Researcher: Which surface of flavodoxin does this nanobody cover? The target sequence is: MNKPLVAYFSASGTTAKAAAVLAQATKADIYEIVPETPYTPADLDWTDRSSRTTKEKNDPSFRPAIGSKSLDVSPYDTIYLGFPIWWYTAPSIIKTFLESHDFSGKTIVLFATSGGSGLGSTAKDLQPSCPGATIKSGKLLNGRQTVESATKWLNSFK

The starting binder is: QVQLQESGGGLVQPGGSLRLSCAASGSSISIYAVGWYRQAPGKQRELVAAITTGGSTNYADSVKGRFTISRDNAKNTVYLQMNSLKPEDTAVYYCTAGRLDRPPGYWGQGTQVTVSS

Here is the predicted structure of the unmutated complex.
């Protein structure tokens, strides 16, 4: 069994904290998906019809650029992919990440923060961006996570 | 964590009115901006109206003058008054809440509004 990867996007740090605990629990490598252009609070004002987040939401083909170092995914069979829920799904930068690599034959397990309604149809939404991958809708990791709580959740996949 | 429940949808004739309610539980709605989105079959959710914590409002052009969003923090509820309804307003209406510095992540289950003769 190859070492897993925890890949995540975090705007406010909440997902980063959850990702760190999960990486410790799985002894995974960790990779942060960093936007080339960071989001500002004004960019994220969803009540403003002209904000960056609103423009991106209204363009389903938009792919925010990633500024992180290049990643080779070939060593990993399992990827834990984490993000805040934006609107009702993953932020579009997650599609940039998935479309930048070949995930065919790999298992992707989603985890998310800040989404009160759960992951919903996010796995279906992301599947076209990673053909040949198996995407599992994982868990909302809201609130404080510990290695013990993460391990309990991970054991439920067997 | 805030939980949201929409109510007040239904079938109405063109020109009619409905009032939607978004009841919050688990947390005070007063710390959140709240929006109403709608989704017609085969389309993406679109913003209809939003209200900030301070009471500022924003409306889609298609509903201006016909819809009014309001909040009652004491009742932990946000309302959407929909007047002069048109068949084009037929959709599932969703309430969402969030802070202004991140896209919203708390959503209700939705309530159907159908405008038909």
């Amino acid at each position: 069994m190859n070492k897993p990867l925890v890949a995540y996007f975090s705007a406010s740090g909440t997902t980063a904290k959850a990702a760190a605990v999960l990486a410790q629990a799985t002894k995974a490598d960790i990779y942060e998906i960093v936007p080339e252009t960071p989001y500002t609070p004004a960019d994220l004002d969803w009540t403003d019809r002209s904000s960056r987040t609103t423009k991106e939401k209204n363009d389903p083909s938009f792919r925010p650029a990633i500024g992180s170092k290049s990643l080779d995914v070939s060593p990993y069979d399992t990827i834990y992919l984490g993000f805040p829920i934006w609107w009702y799904t993953a932020p579009s930068i997650i599609k940039t990440f998935l479309e930048s690599h070949d995930f065919s034959g790999k298992t992707i397990v989603l985890f998310a923060t800040s989404g009160g309604s759960g992951l919903g149809s996010t796995a279906k939404d992301l599947q076209p961006s990673c053909p040949g991958a198996t995407i599992k809708s994982g868990k909302l990791l809201n609130g404080r996570q510990t290695v013990e709580s993460a391990t309990k959740w991970l054991n439920s996949f067997k | 964590q805030v939980q949201l429940q929409e109510s007040g949808g239904g079938l109405v004739q063109p020109g009619g009115s409905l009032r939607l309610s978004c009841a919050a539980s688990g947390s005070s709605i007063s710390i959140y901006a709240v929006g109403w989105y709608r989704q017609a079959p085969g389309k993406q959710r679109e913003l209809v109206a939003a209200i900030t914590t301070g009471g500022s409002t924003n409306y889609a052009d298609s509903v201006k003058g016909r819809f009014t969003i309001s909040r009652d923090n004491a009742k932990n509820t946000v309302y959407l008054q929909m007047n002069s309804l048109k068949p084009e307003d037929t959709a599932v209406y969703y309430c969402t809440a969030g802070r202004l510095d991140r896209p919203p992540g708390y959503w209700g289950q939705g309530t159907q509004v159908t405008v038909s003769s």

Modeller: It covers loops bearing target Trp46, Trp87, Tyr88 and Gly116, and the adjoining helices. Numbering is sequential along each chain, not an antibody scheme. All structures and binding outcomes here are predictions, with no measurements behind them.

Researcher: What about T96V/Y106P, where binder Thr96 rests against target Trp46, and Tyr106 against target Gly116?

Modeller: Predicted binding is reduced, and no reliable pose emerges. Proline may distort the binder's CDR3 loop, but neither mutation is isolated.

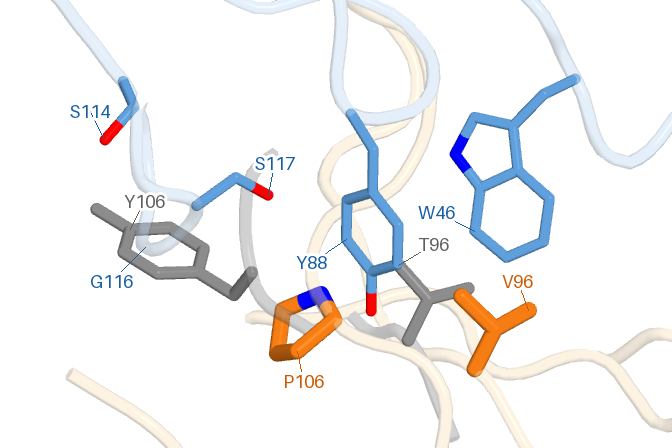
T96V/Y106P near target Trp46 and Gly116, with old side chains gray, new ones orange and target residues blue. The close-ups each come from a single predicted structure, whose polar contacts are dashed; some don't hold up in repeat predictions, and the text doesn't count them.

Researcher: And R99Y/P103W? Binder Arg99's backbone hydrogen-bonds to target Trp46, while Pro103 nestles among target Leu44, Thr53, Trp86 and Trp87.

Modeller: Predicted affinity decreases. Tyr99 keeps the bond, and Trp103 meets target Trp46 and Trp87, but the pose shifts and binder Tyr37 loses both those tryptophans. The larger ring probably fits proline's niche poorly.

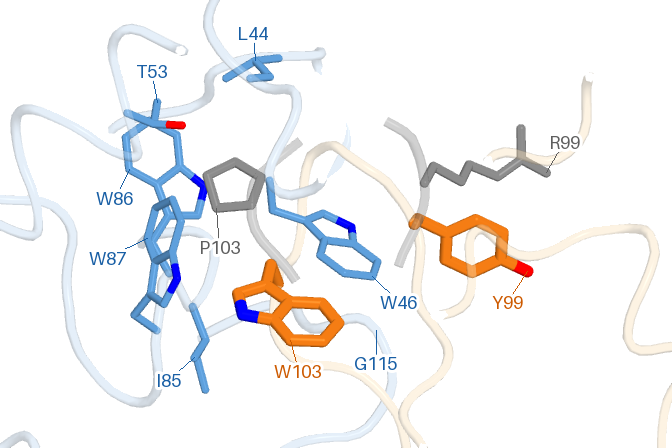
R99Y/P103W with target Trp46, Trp86 and Trp87.

Researcher: What does L100R do? Binder Leu100 lies against target Thr47 and shares a backbone hydrogen bond with target Asp45.

Modeller: Predicted binding is improved, so this becomes the baseline for further mutations. Arg100 forms a salt bridge with Asp45 and hydrogen-bonds to Thr47. A positive side chain likely suits this acidic, polar patch better than leucine.

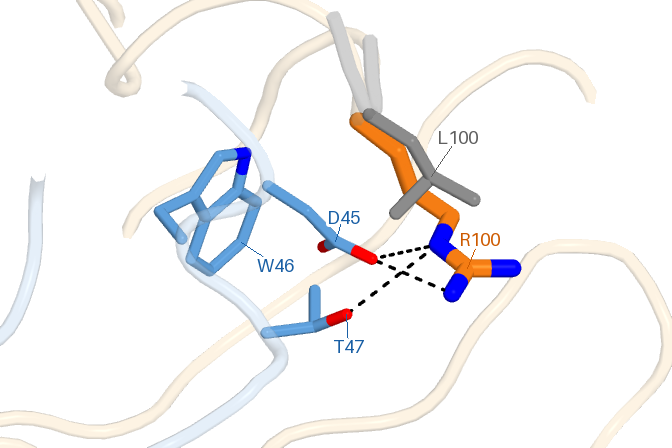
L100R with target Asp45 and Thr47.

Researcher: How about R102Y/P104D? Binder Arg102's backbone bonds to target Trp46, and Pro104 sits against target Trp46 and Trp87.

Modeller: Predicted affinity increases, and both mutations join the baseline. Tyr102 keeps the backbone bond, contacts target Pro84, Ser114 and Gly115, and hydrogen-bonds to target Thr113's backbone. Asp104 bonds to the backbones of target Gly115, Gly116 and Ser117. Exposed backbone amides are good partners for a carboxylate, which may explain the gain, although either mutation could be responsible.

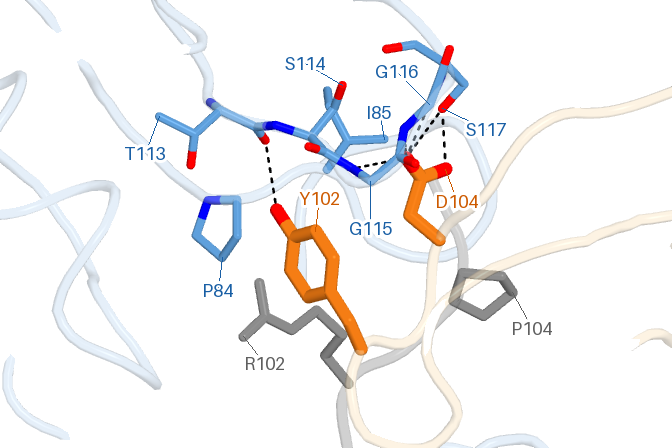
R102Y/P104D with target Pro84 and Thr113 through Ser117.

Researcher: In CDR1, binder Gly35 only grazes target Trp46. What happens with G35Q?

Modeller: Predicted binding is weaker. Gln35 reaches Trp46, but the binder moves, and its Ala33 and Tyr37 lose that ring. Glycine seems to leave room for the tryptophan.

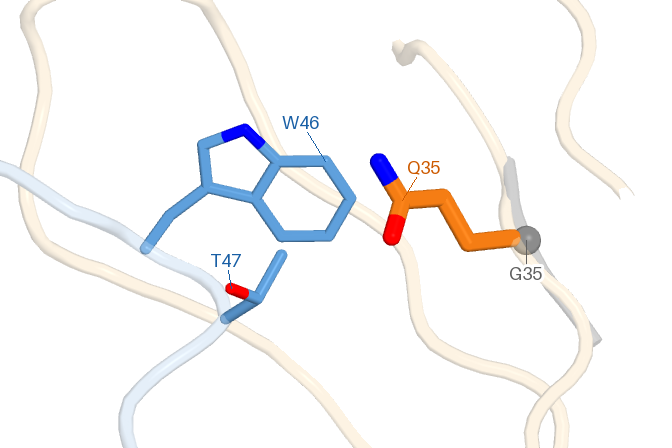
G35Q near target Trp46 and Thr47, with the old binder laid onto the new pose.

Researcher: And N58E/Y102N? Binder Asn58, in CDR2, skims target Thr47, Asp48 and Arg49, while Tyr102 lies against target Pro84, Ser114 and Gly115.

Modeller: The modelled interface deteriorates sharply. The pose changes, Glu58 finds no stable partner, and Asn102 makes only glancing contact. Losing the aromatic ring plausibly matters, though glutamate near Asp48 may also contribute.

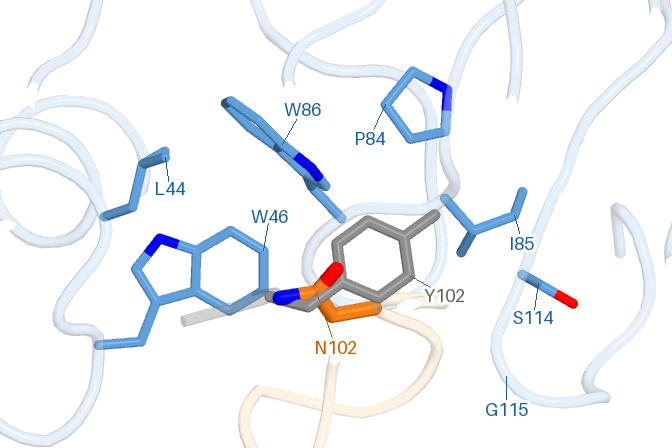
Y102N with target Pro84, Ser114 and Gly115.

Researcher: What of G35Q/Y106R, with binder Gly35 beside target Trp46 and Tyr106 against target Gly116?

Modeller: It is a far poorer predicted binder, without a dependable pose to interpret. G35Q is unfavorable alone, and Arg106 may add to the cost.

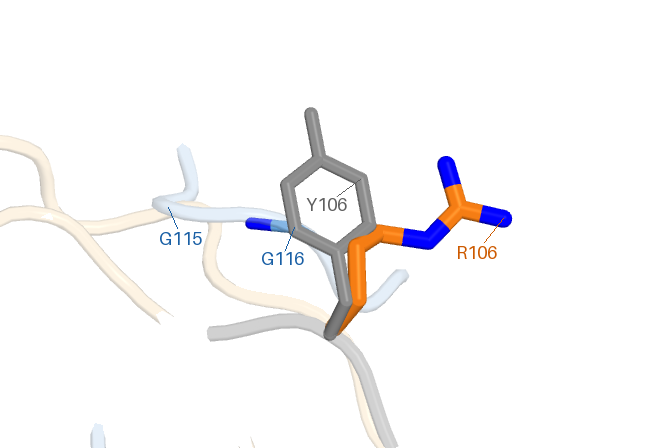
Y106R near target Gly115 and Gly116, with the variant laid onto the earlier pose.

Researcher: How does G35Y fare, at that same glycine bordering target Trp46?

Modeller: Predicted affinity decreases greatly. Tyr35 contacts Trp46, but the binder repositions and again its Ala33 and Tyr37 let go. Crowding would explain both the glutamine and tyrosine results.

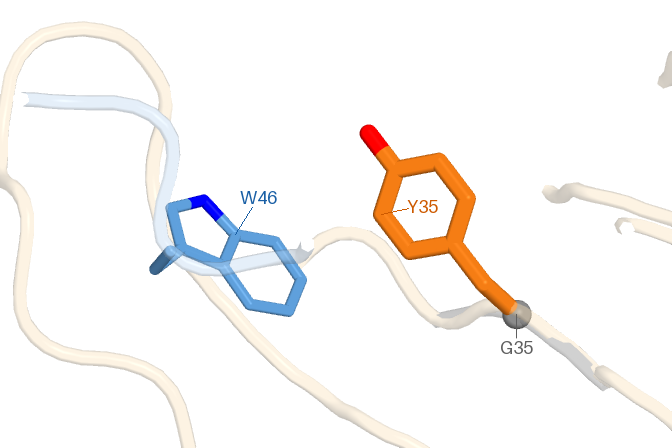
G35Y near target Trp46, with the old binder laid onto the new pose.

Researcher: What about N58Q? Binder Asn58 has only faint contact with target Thr47, Asp48 and Arg49.

Modeller: Predicted binding is much weaker. Gln58 hydrogen-bonds to Arg49's backbone, while binder Tyr102 and Asp104 lose their bonds to target Thr113 and Gly116, respectively. The new bond may come at CDR3's expense, though the contacts don't show how.

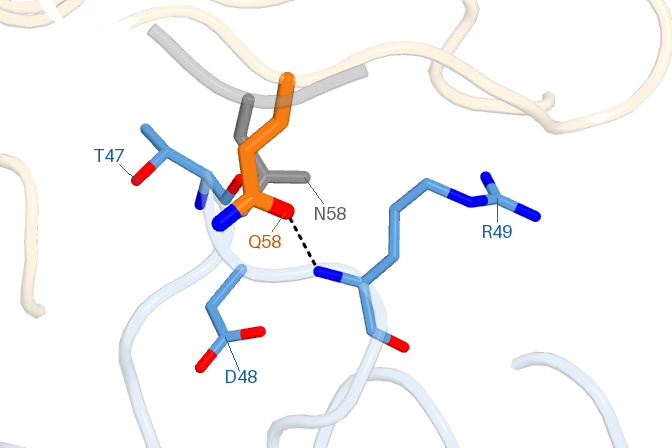
N58Q with target Thr47, Asp48 and Arg49.

Researcher: And P103Y/Y106T? Binder Pro103 touches target Leu44, Trp86 and Trp87, and Tyr106 touches target Gly116.

Modeller: Predicted binding is greatly reduced, and the binder's placement is uncertain. Tyrosine may be too bulky for proline's site, but this step cannot separate that from removing the ring at 106.

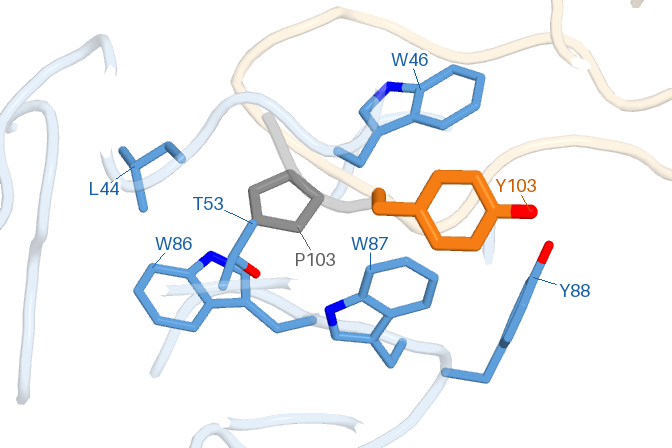
P103Y with target Leu44, Trp86 and Trp87.

Researcher: Y102F/P103K changes that proline along with binder Tyr102, which bonds to target Thr113's backbone. What follows?

Modeller: The modelled interface deteriorates markedly. Phe102, lacking the hydroxyl, loses that bond and its packing against target Pro84 and Ser114. Lys103 retains proline's partners, yet binder Ala33 loses target Trp46 and binder Tyr37 loses target Trp87. The missing hydroxyl, a looser loop or both could be the cause.

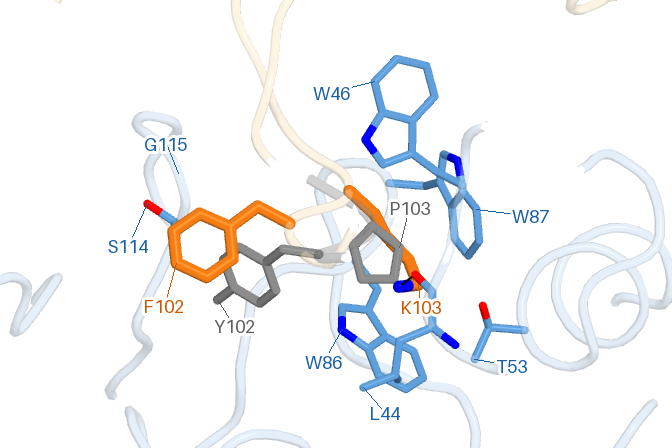
Y102F/P103K with target Leu44, Trp87 and Gly115.

Researcher: Binder Gly98 scarcely reaches target Trp46. What does G98A do?

Modeller: Predicted affinity decreases steeply. Ala98 and binder Pro103 now press against Trp46, while binder Asp104 loses its packing on target Gly115. These contacts hardly explain so large an effect; perhaps the loop needs glycine's backbone freedom.

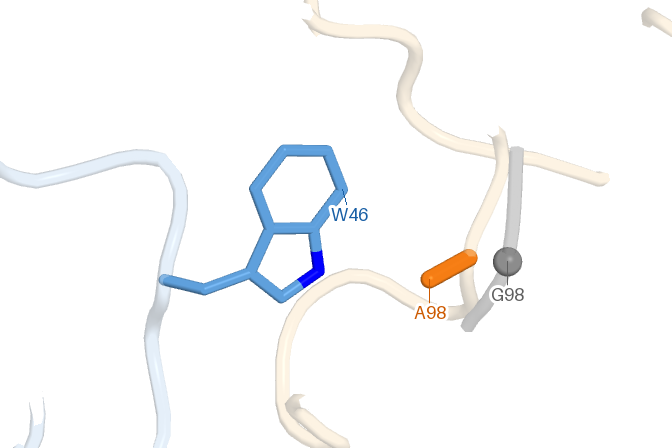
G98A with target Trp46.

Researcher: How about G35R/D101Y? Binder Gly35 borders target Trp46, and Asp101 brushes target Pro41, Leu44 and Asp45.

Modeller: This is a much poorer predicted binder, with no trustworthy pose. Arginine at 35 fits the crowding explanation, leaving Tyr101's own effect unknown.

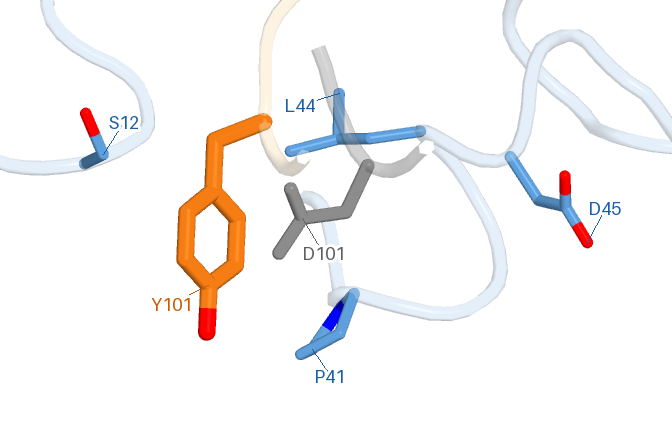
D101Y with target Pro41, Leu44 and Asp45.

Researcher: And Y59E/D101G? Binder Tyr59 lightly touches target Arg49, as Asp101 does target Pro41, Leu44 and Asp45.

Modeller: Predicted binding is far weaker. Glu59's backbone bonds to Arg49, and Gly101 stays marginal. Binder Arg100 loses packing on target Asp45 and a backbone bond with target Trp46, and binder Tyr102 leaves target Pro84. Glycine may slacken the loop between them, though Glu59 could share the blame.

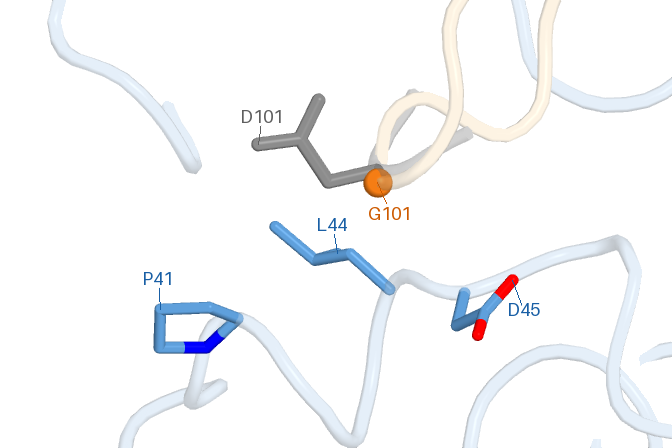
D101G with target Pro41, Leu44 and Asp45.

Researcher: What about D101F/G105I? Binder Asp101 makes those same light contacts, and Gly105 shares a backbone hydrogen bond with target Ser117.

Modeller: Predicted binding is stronger, and both mutations are kept. Phe101 lies against target Pro41 and Asp45, and Ile105 against target Trp46. Binder Tyr106 and Trp107 gain contacts with target Gly115 and Tyr88, respectively, although some framework contacts disappear. Burying more nonpolar surface probably helps, but neither mutation can be credited alone.

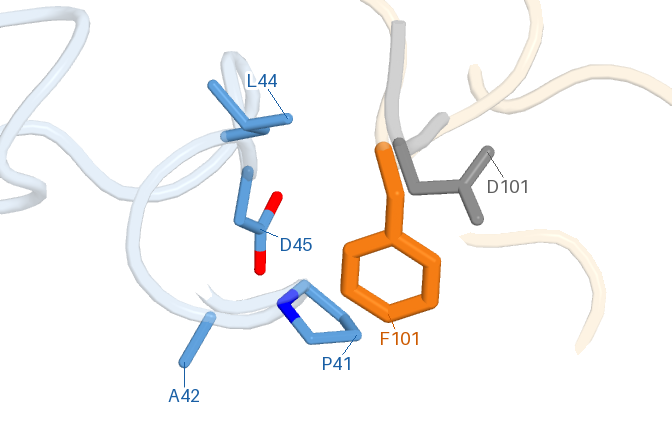
D101F with target Pro41 and Asp45.

Researcher: Which design comes out best overall?

Modeller: The one carrying L100R/D101F/R102Y/P104D/G105I, a far better predicted binder than the start, with a confidently modelled interface: QVQLQESGGGLVQPGGSLRLSCAASGSSISIYAVGWYRQAPGKQRELVAAITTGGSTNYADSVKGRFTISRDNAKNTVYLQMNSLKPEDTAVYYCTAGRRFYPDIYWGQGTQVTVSS

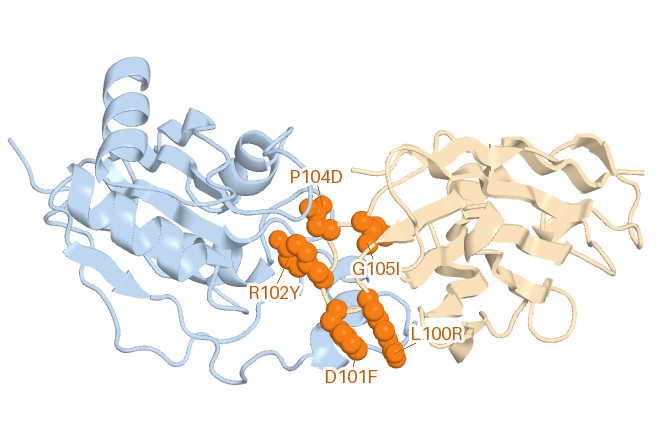
The final complex, with the target pale blue, the binder pale orange and the mutated side chains as orange spheres.

Researcher: What does this target want from a binder?

Modeller: The predictions favor an interface carried by CDR3: a positive side chain at 100 for target Asp45, tyrosine at 102 against target Ser114 and Gly115, and a carboxylate at 104 for the backbone of target Gly115 through Ser117. They also favor nonpolar side chains at 101 and 105, covering target Pro41 and Trp46. Of these gains, only Arg100's is isolated; the others come in pairs.

They favor keeping binder Gly35 and Gly98 beside target Trp46, along with binder Asn58. Binder Pro103 and Tyr106 also seem worth keeping, on evidence from paired mutations only. Avoid adding bulk at 35 or 98, or lengthening 58: each can create a local contact while predicted binding weakens.